Substitutions in an antibody Fv modelled against a Weissella ceti YopX domain protein

The target was the YopX protein domain-containing protein of Weissella ceti, or possibly one domain of it: MTKRDIKFRLWDGRRLRPWEEISMFHMYCFDADMTKKNDVWEQYTGTDDKNGIGIYENDILRQDILGRGYYYYVVEWYRGCFFLSRVGFSSRKAMFLEYEEDYNTEFEVIGNIHENKELLEV

The starting binder was an antibody Fv: VH: QVQLQQPGAELVKPGASVRLSCKASGYTSGVFLIYWVRQRPGQGLQSIGGIFSIEANINFNERFKTKATLTVDKSSSIAYLQLNSLTSEDSAVYYCTRSGNSPPEGYTNYWGQGTLVTVSA VL: DIQMTQTTSSLSASLGDRVTISCRASQDIHRDLNWYQQKPDGTVKLLIYYASSLASGVSSRFSGSGSGTDYSLTIKNLEQEDIATYFCQQDYSNVYTFGGGTKLEIK

The site comprised the target's strand residues around Arg62 and Tyr72, its loop from Val87 to Ser91, and its C-terminal tail from Leu119 to Val122. Binder residues carry the prefix H: (heavy) or L: (light) and are numbered sequentially along each chain; unprefixed residues belong to the target. All structures and binding outcomes were computed, not measured. Each mutant was made from, and compared with, the best design so far, called the reference.

The first mutant put leucine in place of H:Phe52, which lay against Tyr72 and Val87 from CDR-H2. Its predicted hold on the target was weaker, and it could not be placed reliably. In this setting, leucine may have filled too little of the ring's space.

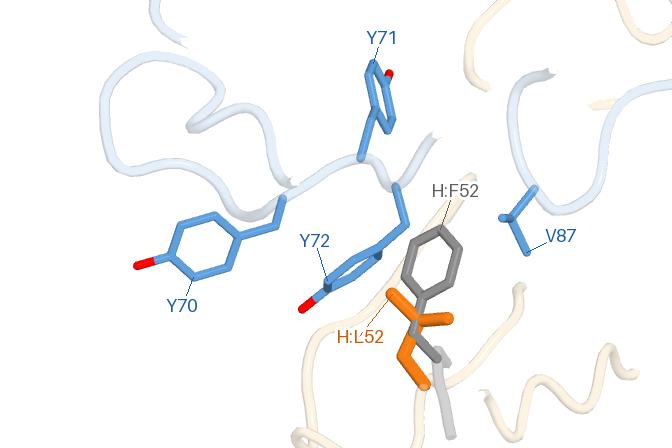
Leucine at H:52 (orange) and the old phenylalanine (gray) near the target's Tyr72 and Val87 (blue), with the mutant laid onto the earlier pose. The close-ups each come from a single predicted structure, whose polar contacts are dashed; only those that persist from model to model count as bonds in the text.

Leucine in place of H:Ser29 came with asparagine in place of H:Phe32. The serine had only grazed Leu119 and Leu120, and the phenylalanine Val87. Predicted binding strength seemed higher, and this mutant became the reference. The pose shifted: H:Leu29 met Lys117, H:Ile54 reached Ile110 and H:Asn57 hydrogen-bonded to Tyr72, while H:Val31 left that ring. Better seating of CDR-H2 may explain the gain, though neither substitution could be credited alone.

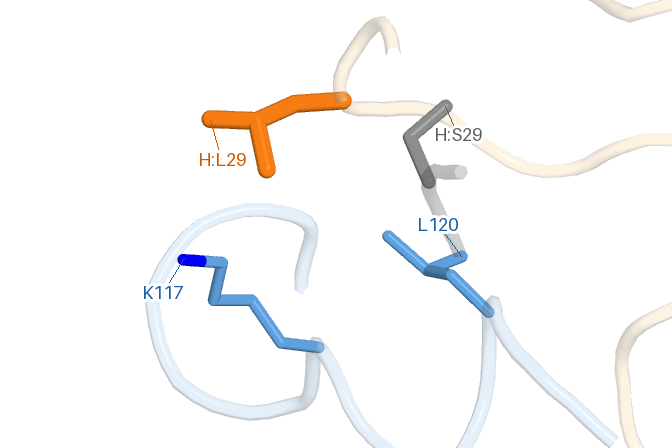
Leucine in place of H:Ser29, with Lys117 and Leu120.

Next came histidine in place of H:Phe52, on Tyr72 and Val87, and proline in place of H:Ser53, at the fringe of Leu119 and Leu120. The prediction was a worse binder, with no dependable pose. Histidine may have been too polar for that patch, although proline could have contributed.

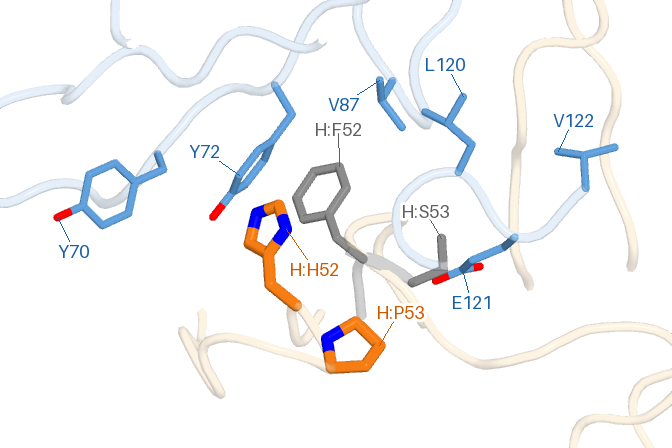
Histidine at H:52 and proline at H:53, with Tyr72, Val87 and Leu120 to Val122.

Proline was then put in place of H:Leu33, which rested on Gly88. Introduced into the reference, it produced a predicted loss in binding. Proline touched Phe89 instead and the pose moved, parting H:Phe52 from Val87 and H:Ile54 from Tyr72. Its rigid backbone probably disturbed the fit, at a cost that new contacts with the tail did not repay.

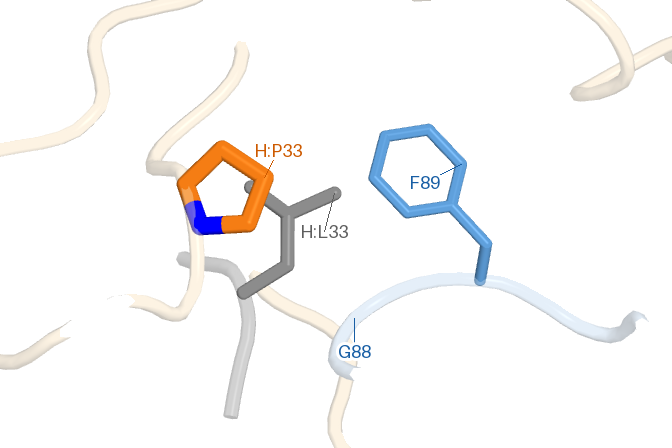
Proline in place of H:Leu33, with Gly88 and Phe89.

Another mutant paired leucine in place of H:Phe52, on Tyr72 and Val87, with proline in place of H:Ser53, beside the tail. The modelled complex was about equally stable, so the reference stayed. Leucine kept Val87, proline reached Glu121 and Val122, and L:Asn94 bonded to Arg86, but H:Asn57 lost Tyr70 and Tyr72. Gains and losses apparently cancelled. With the same proline beside it, leucine had fared better than histidine.

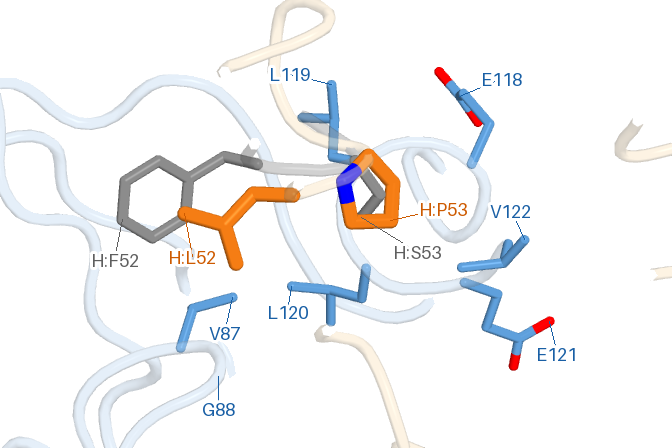
Leucine at H:52 and proline at H:53, with Val87, Gly88 and Glu118 to Val122.

Histidine in place of H:Tyr27, which brushed Leu120, was combined with leucine in place of H:Tyr107, which lay on Phe89 and Ser90. The predicted hold was essentially unchanged, and neither was kept. Histidine stayed peripheral, while leucine covered Gly88 through Ser90, suggesting that a ring was not essential there. In a shifted pose, H:Val31 gained a backbone bond to Leu119 but left Ile60.

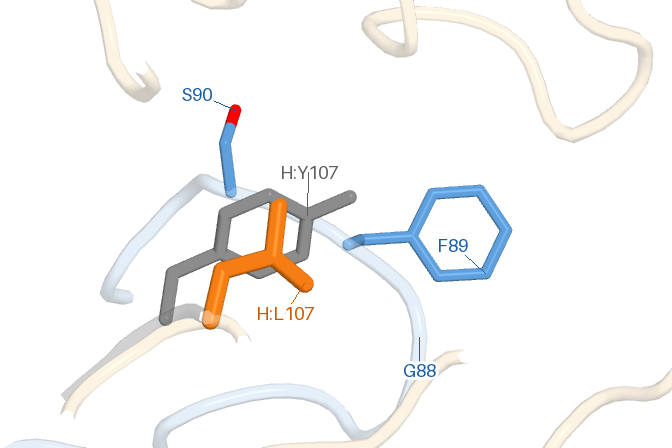
Leucine in place of H:Tyr107, with Gly88, Phe89 and Ser90.

Asparagine in place of H:Glu55, glutamate in place of H:Asn101 and glycine in place of L:Asn94 were tested together. H:Glu55 had formed a salt bridge with Arg62 and a hydrogen bond with Tyr72, H:Asn101 had bonded to the backbone of Arg86 and Phe89, and L:Asn94 had touched Tyr71. Predicted binding strength seemed far lower, and no reliable pose emerged. Neutral asparagine cannot form a salt bridge, which was one plausible cause among several.

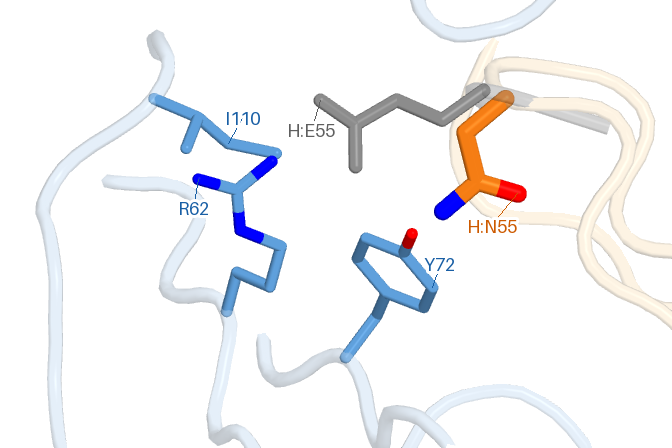
Asparagine in place of H:Glu55, laid onto the earlier pose, with Arg62, Tyr72 and Ile110.

The next mutant had serine in place of H:Gly30, leucine in place of H:Gly100 and glutamate in place of L:Tyr96. The glycines had skimmed Leu120 and Gly88 respectively; the tyrosine had lain against Phe89 and bonded to the Gly88 backbone. The result was a much worse predicted binder, without a trustworthy pose. A charge beside Phe89 or added bulk near Gly88 could have been responsible.

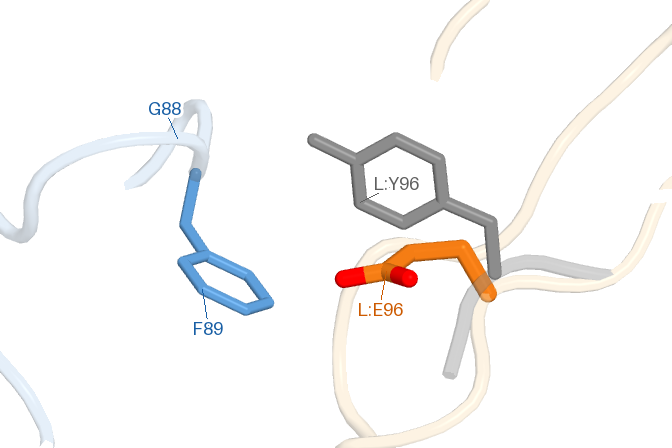
Glutamate in place of L:Tyr96, laid onto the earlier pose, with Gly88 and Phe89.

Asparagine in place of H:Phe52 came with tyrosine in place of H:Glu105 and phenylalanine in place of H:Tyr107. H:Phe52 had covered Tyr72 and Val87, and H:Tyr107 Phe89 and Ser90, while H:Glu105 had no lasting contact. The combination produced a large predicted loss in binding and left the pose uncertain. As with histidine, polarity at H:52 was a likely cause, though it was not isolated.

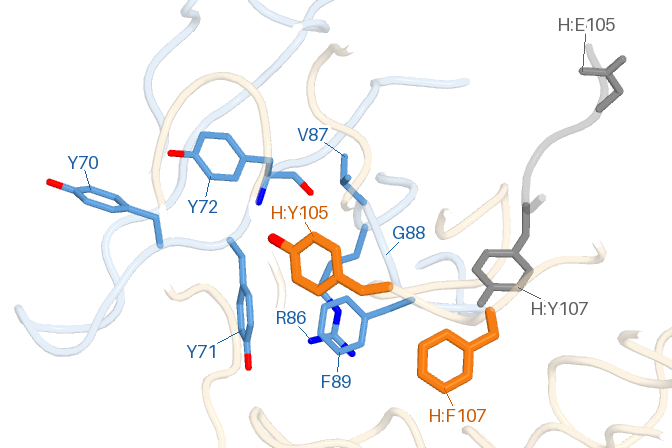
Tyrosine at H:105 and phenylalanine at H:107, laid onto the earlier pose, with Tyr70 to Tyr72 and Arg86 to Phe89.

Leucine in place of H:Val31, valine in place of H:Ser53 and serine in place of L:Tyr50 followed. The old residues had touched, respectively, Ile60 and Val87, the edge of the tail, and Ser90 and Ser91. The modelled complex was more stable, and this became the reference. H:Leu31 kept Ile60, H:Val53 made no steady contact, and L:Ser50 hydrogen-bonded to both the backbone and side chain of Ser90. H:Phe52 also reached Phe89, and the L:Tyr92 backbone bonded to Arg86. A small hydroxyl plausibly suited the polar Ser90 better than a ring, but the credit was shared.

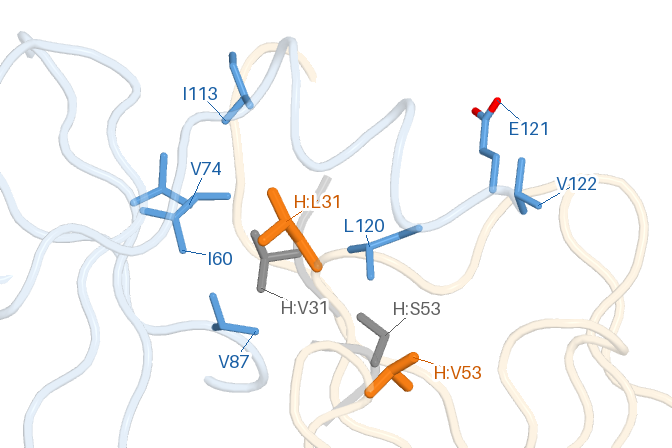
Leucine at H:31 and valine at H:53, with Ile60, Val87 and Leu120 to Val122.

Glycine in place of H:Leu33 was joined by valine in place of H:Ser99 and phenylalanine in place of L:Asn94. The leucine had covered Gly88 and Phe89, the serine Gly88, and the asparagine Tyr71. The predicted hold was much the same, and the reference stood. Glycine gave up the loop, valine stayed on Gly88, and L:Phe94 met both Tyr71 and Phe89. That aromatic packing perhaps offset the missing leucine and weakened CDR-H2 contact with Tyr72.

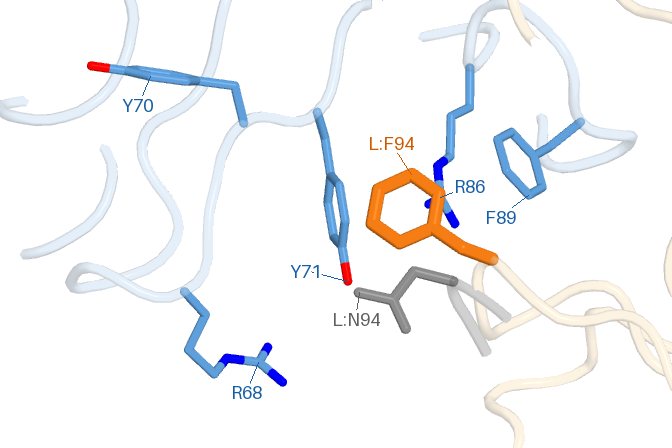
Phenylalanine in place of L:Asn94, with Tyr70, Tyr71, Arg86 and Phe89.

Valine in place of H:Ser99, on Gly88, was then tried alone. Predicted binding strength seemed level with the reference, and it was not kept. Valine again sat on Gly88; CDR-H1 gained contacts with Leu120, while L:Tyr92 lost its bond to Arg86. Either small side chain appeared to fit.

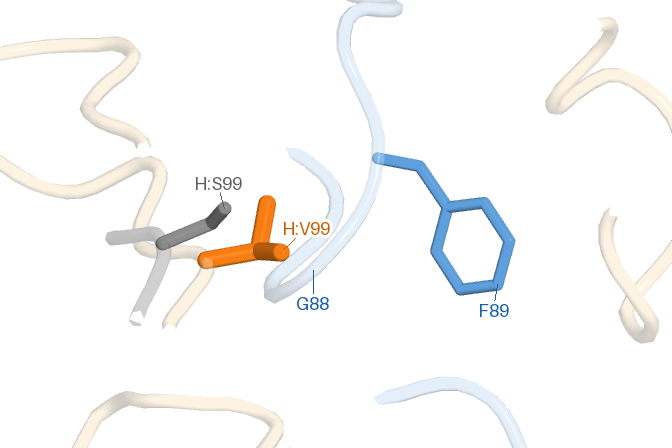
Valine in place of H:Ser99, with Gly88 and Phe89.

Threonine was put in place of H:Gly30, which scarcely reached Leu120. This gave a better predicted binder and a new reference. Threonine's touch was just as light, so the contacts did not explain the gain. Replacing a flexible glycine may have steadied CDR-H1.

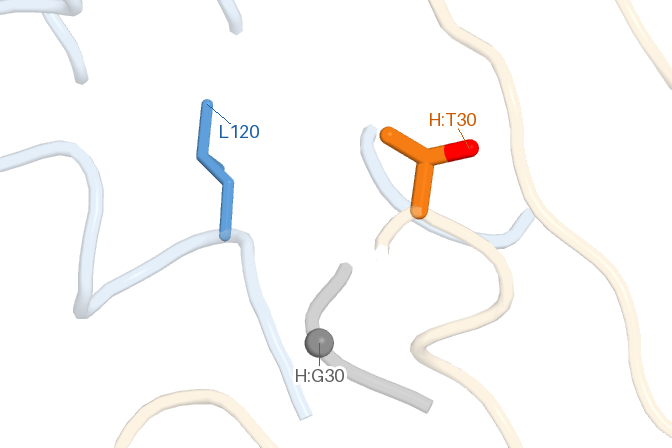
Threonine in place of H:Gly30 near Leu120, with the old binder laid onto the new pose.

Leucine was tested again in place of H:Phe52, which now touched Tyr72, Val87, Gly88 and Phe89. It produced a predicted gain in binding and was carried forward. Leucine kept Tyr72 and Val87, and H:Asn57 came to rest on Tyr72. The same substitution had been unfavorable in the starting design, so the intervening changes had probably reshaped the fit to suit a smaller hydrophobic group.

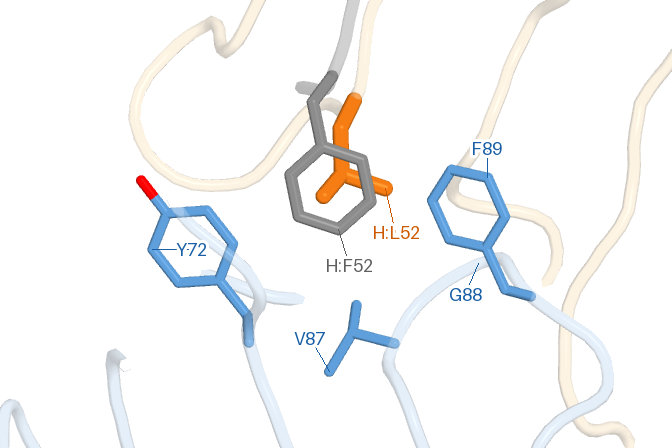
Leucine in place of H:Phe52, with Tyr72 and Val87 to Phe89.

Glutamine was put in place of H:Asn32, which by now hydrogen-bonded to the backbone of both Gly88 and Leu120. The modelled complex was far less stable. Glutamine lost those bonds and merely brushed Val87, while H:Ile54 left Ile110 and H:Arg98 left Val122. The extra methylene probably carried the amide out of position to link loop and tail.

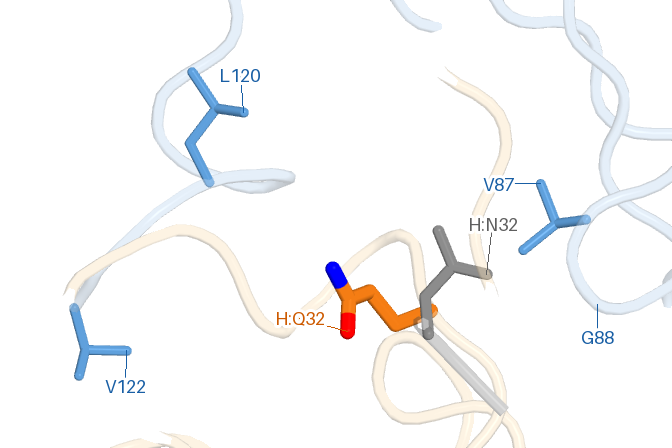
Glutamine in place of H:Asn32, with Val87, Gly88, Leu120 and Val122.

Arginine was put in place of L:Asp91, which lay against Phe89, bonded to the backbone and side chain of Ser90, and bonded through its own backbone to Arg86. The predicted hold was far weaker, with no credible pose. A long, positive side chain presumably could neither fit there nor accept the hydrogen bonds from Ser90.

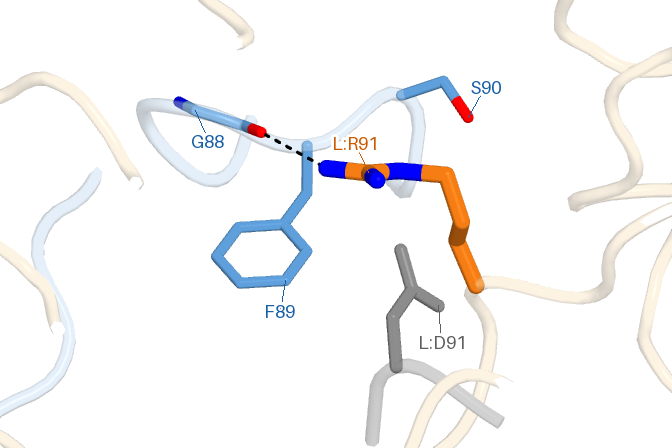
Arginine in place of L:Asp91, with Gly88, Phe89 and Ser90.

The best design carried H:Leu29, H:Thr30, H:Leu31, H:Asn32, H:Leu52, H:Val53 and L:Ser50. It had a confidently modelled interface and was predicted to bind far better than the start: VH: QVQLQQPGAELVKPGASVRLSCKASGYTLTLNLIYWVRQRPGQGLQSIGGILVIEANINFNERFKTKATLTVDKSSSIAYLQLNSLTSEDSAVYYCTRSGNSPPEGYTNYWGQGTLVTVSA VL: DIQMTQTTSSLSASLGDRVTISCRASQDIHRDLNWYQQKPDGTVKLLIYSASSLASGVSSRFSGSGSGTDYSLTIKNLEQEDIATYFCQQDYSNVYTFGGGTKLEIK

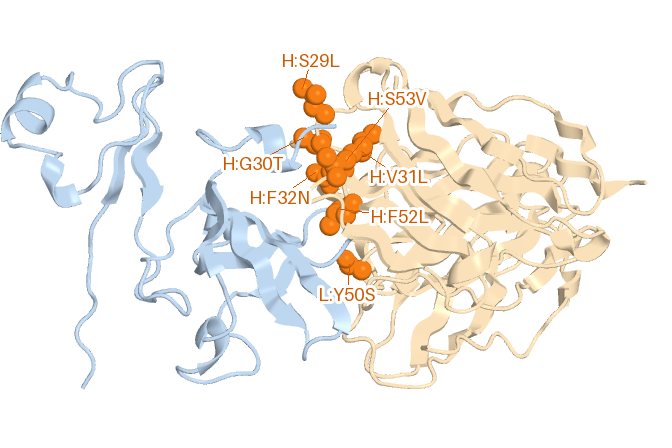
The final complex, with the target pale blue, the binder pale orange and the side chains that differ from the start as orange spheres.

For this target, the predictions favored short polar side chains around the Gly88 to Ser90 loop: asparagine at H:32 linking the backbones of Gly88 and Leu120, aspartate at L:91 on Ser90 and, less certainly, serine at L:50. They favored hydrophobic packing on Tyr72 and Val87 from H:52, where the choice of leucine or phenylalanine depended on the surrounding sequence, and threonine over glycine at H:30. The best model also kept H:Ile54 on Tyr72, Ile110 and Leu119, H:Glu55 paired with Arg62, and L:Tyr96 on Phe89, while H:99 tolerated serine or valine.

The predictions argued against lengthening H:Asn32, putting arginine at L:91 or placing proline at H:33. On weaker evidence from combined substitutions, they also disfavored polar residues at H:52, loss of the charge at H:55 and a carboxylate at L:96.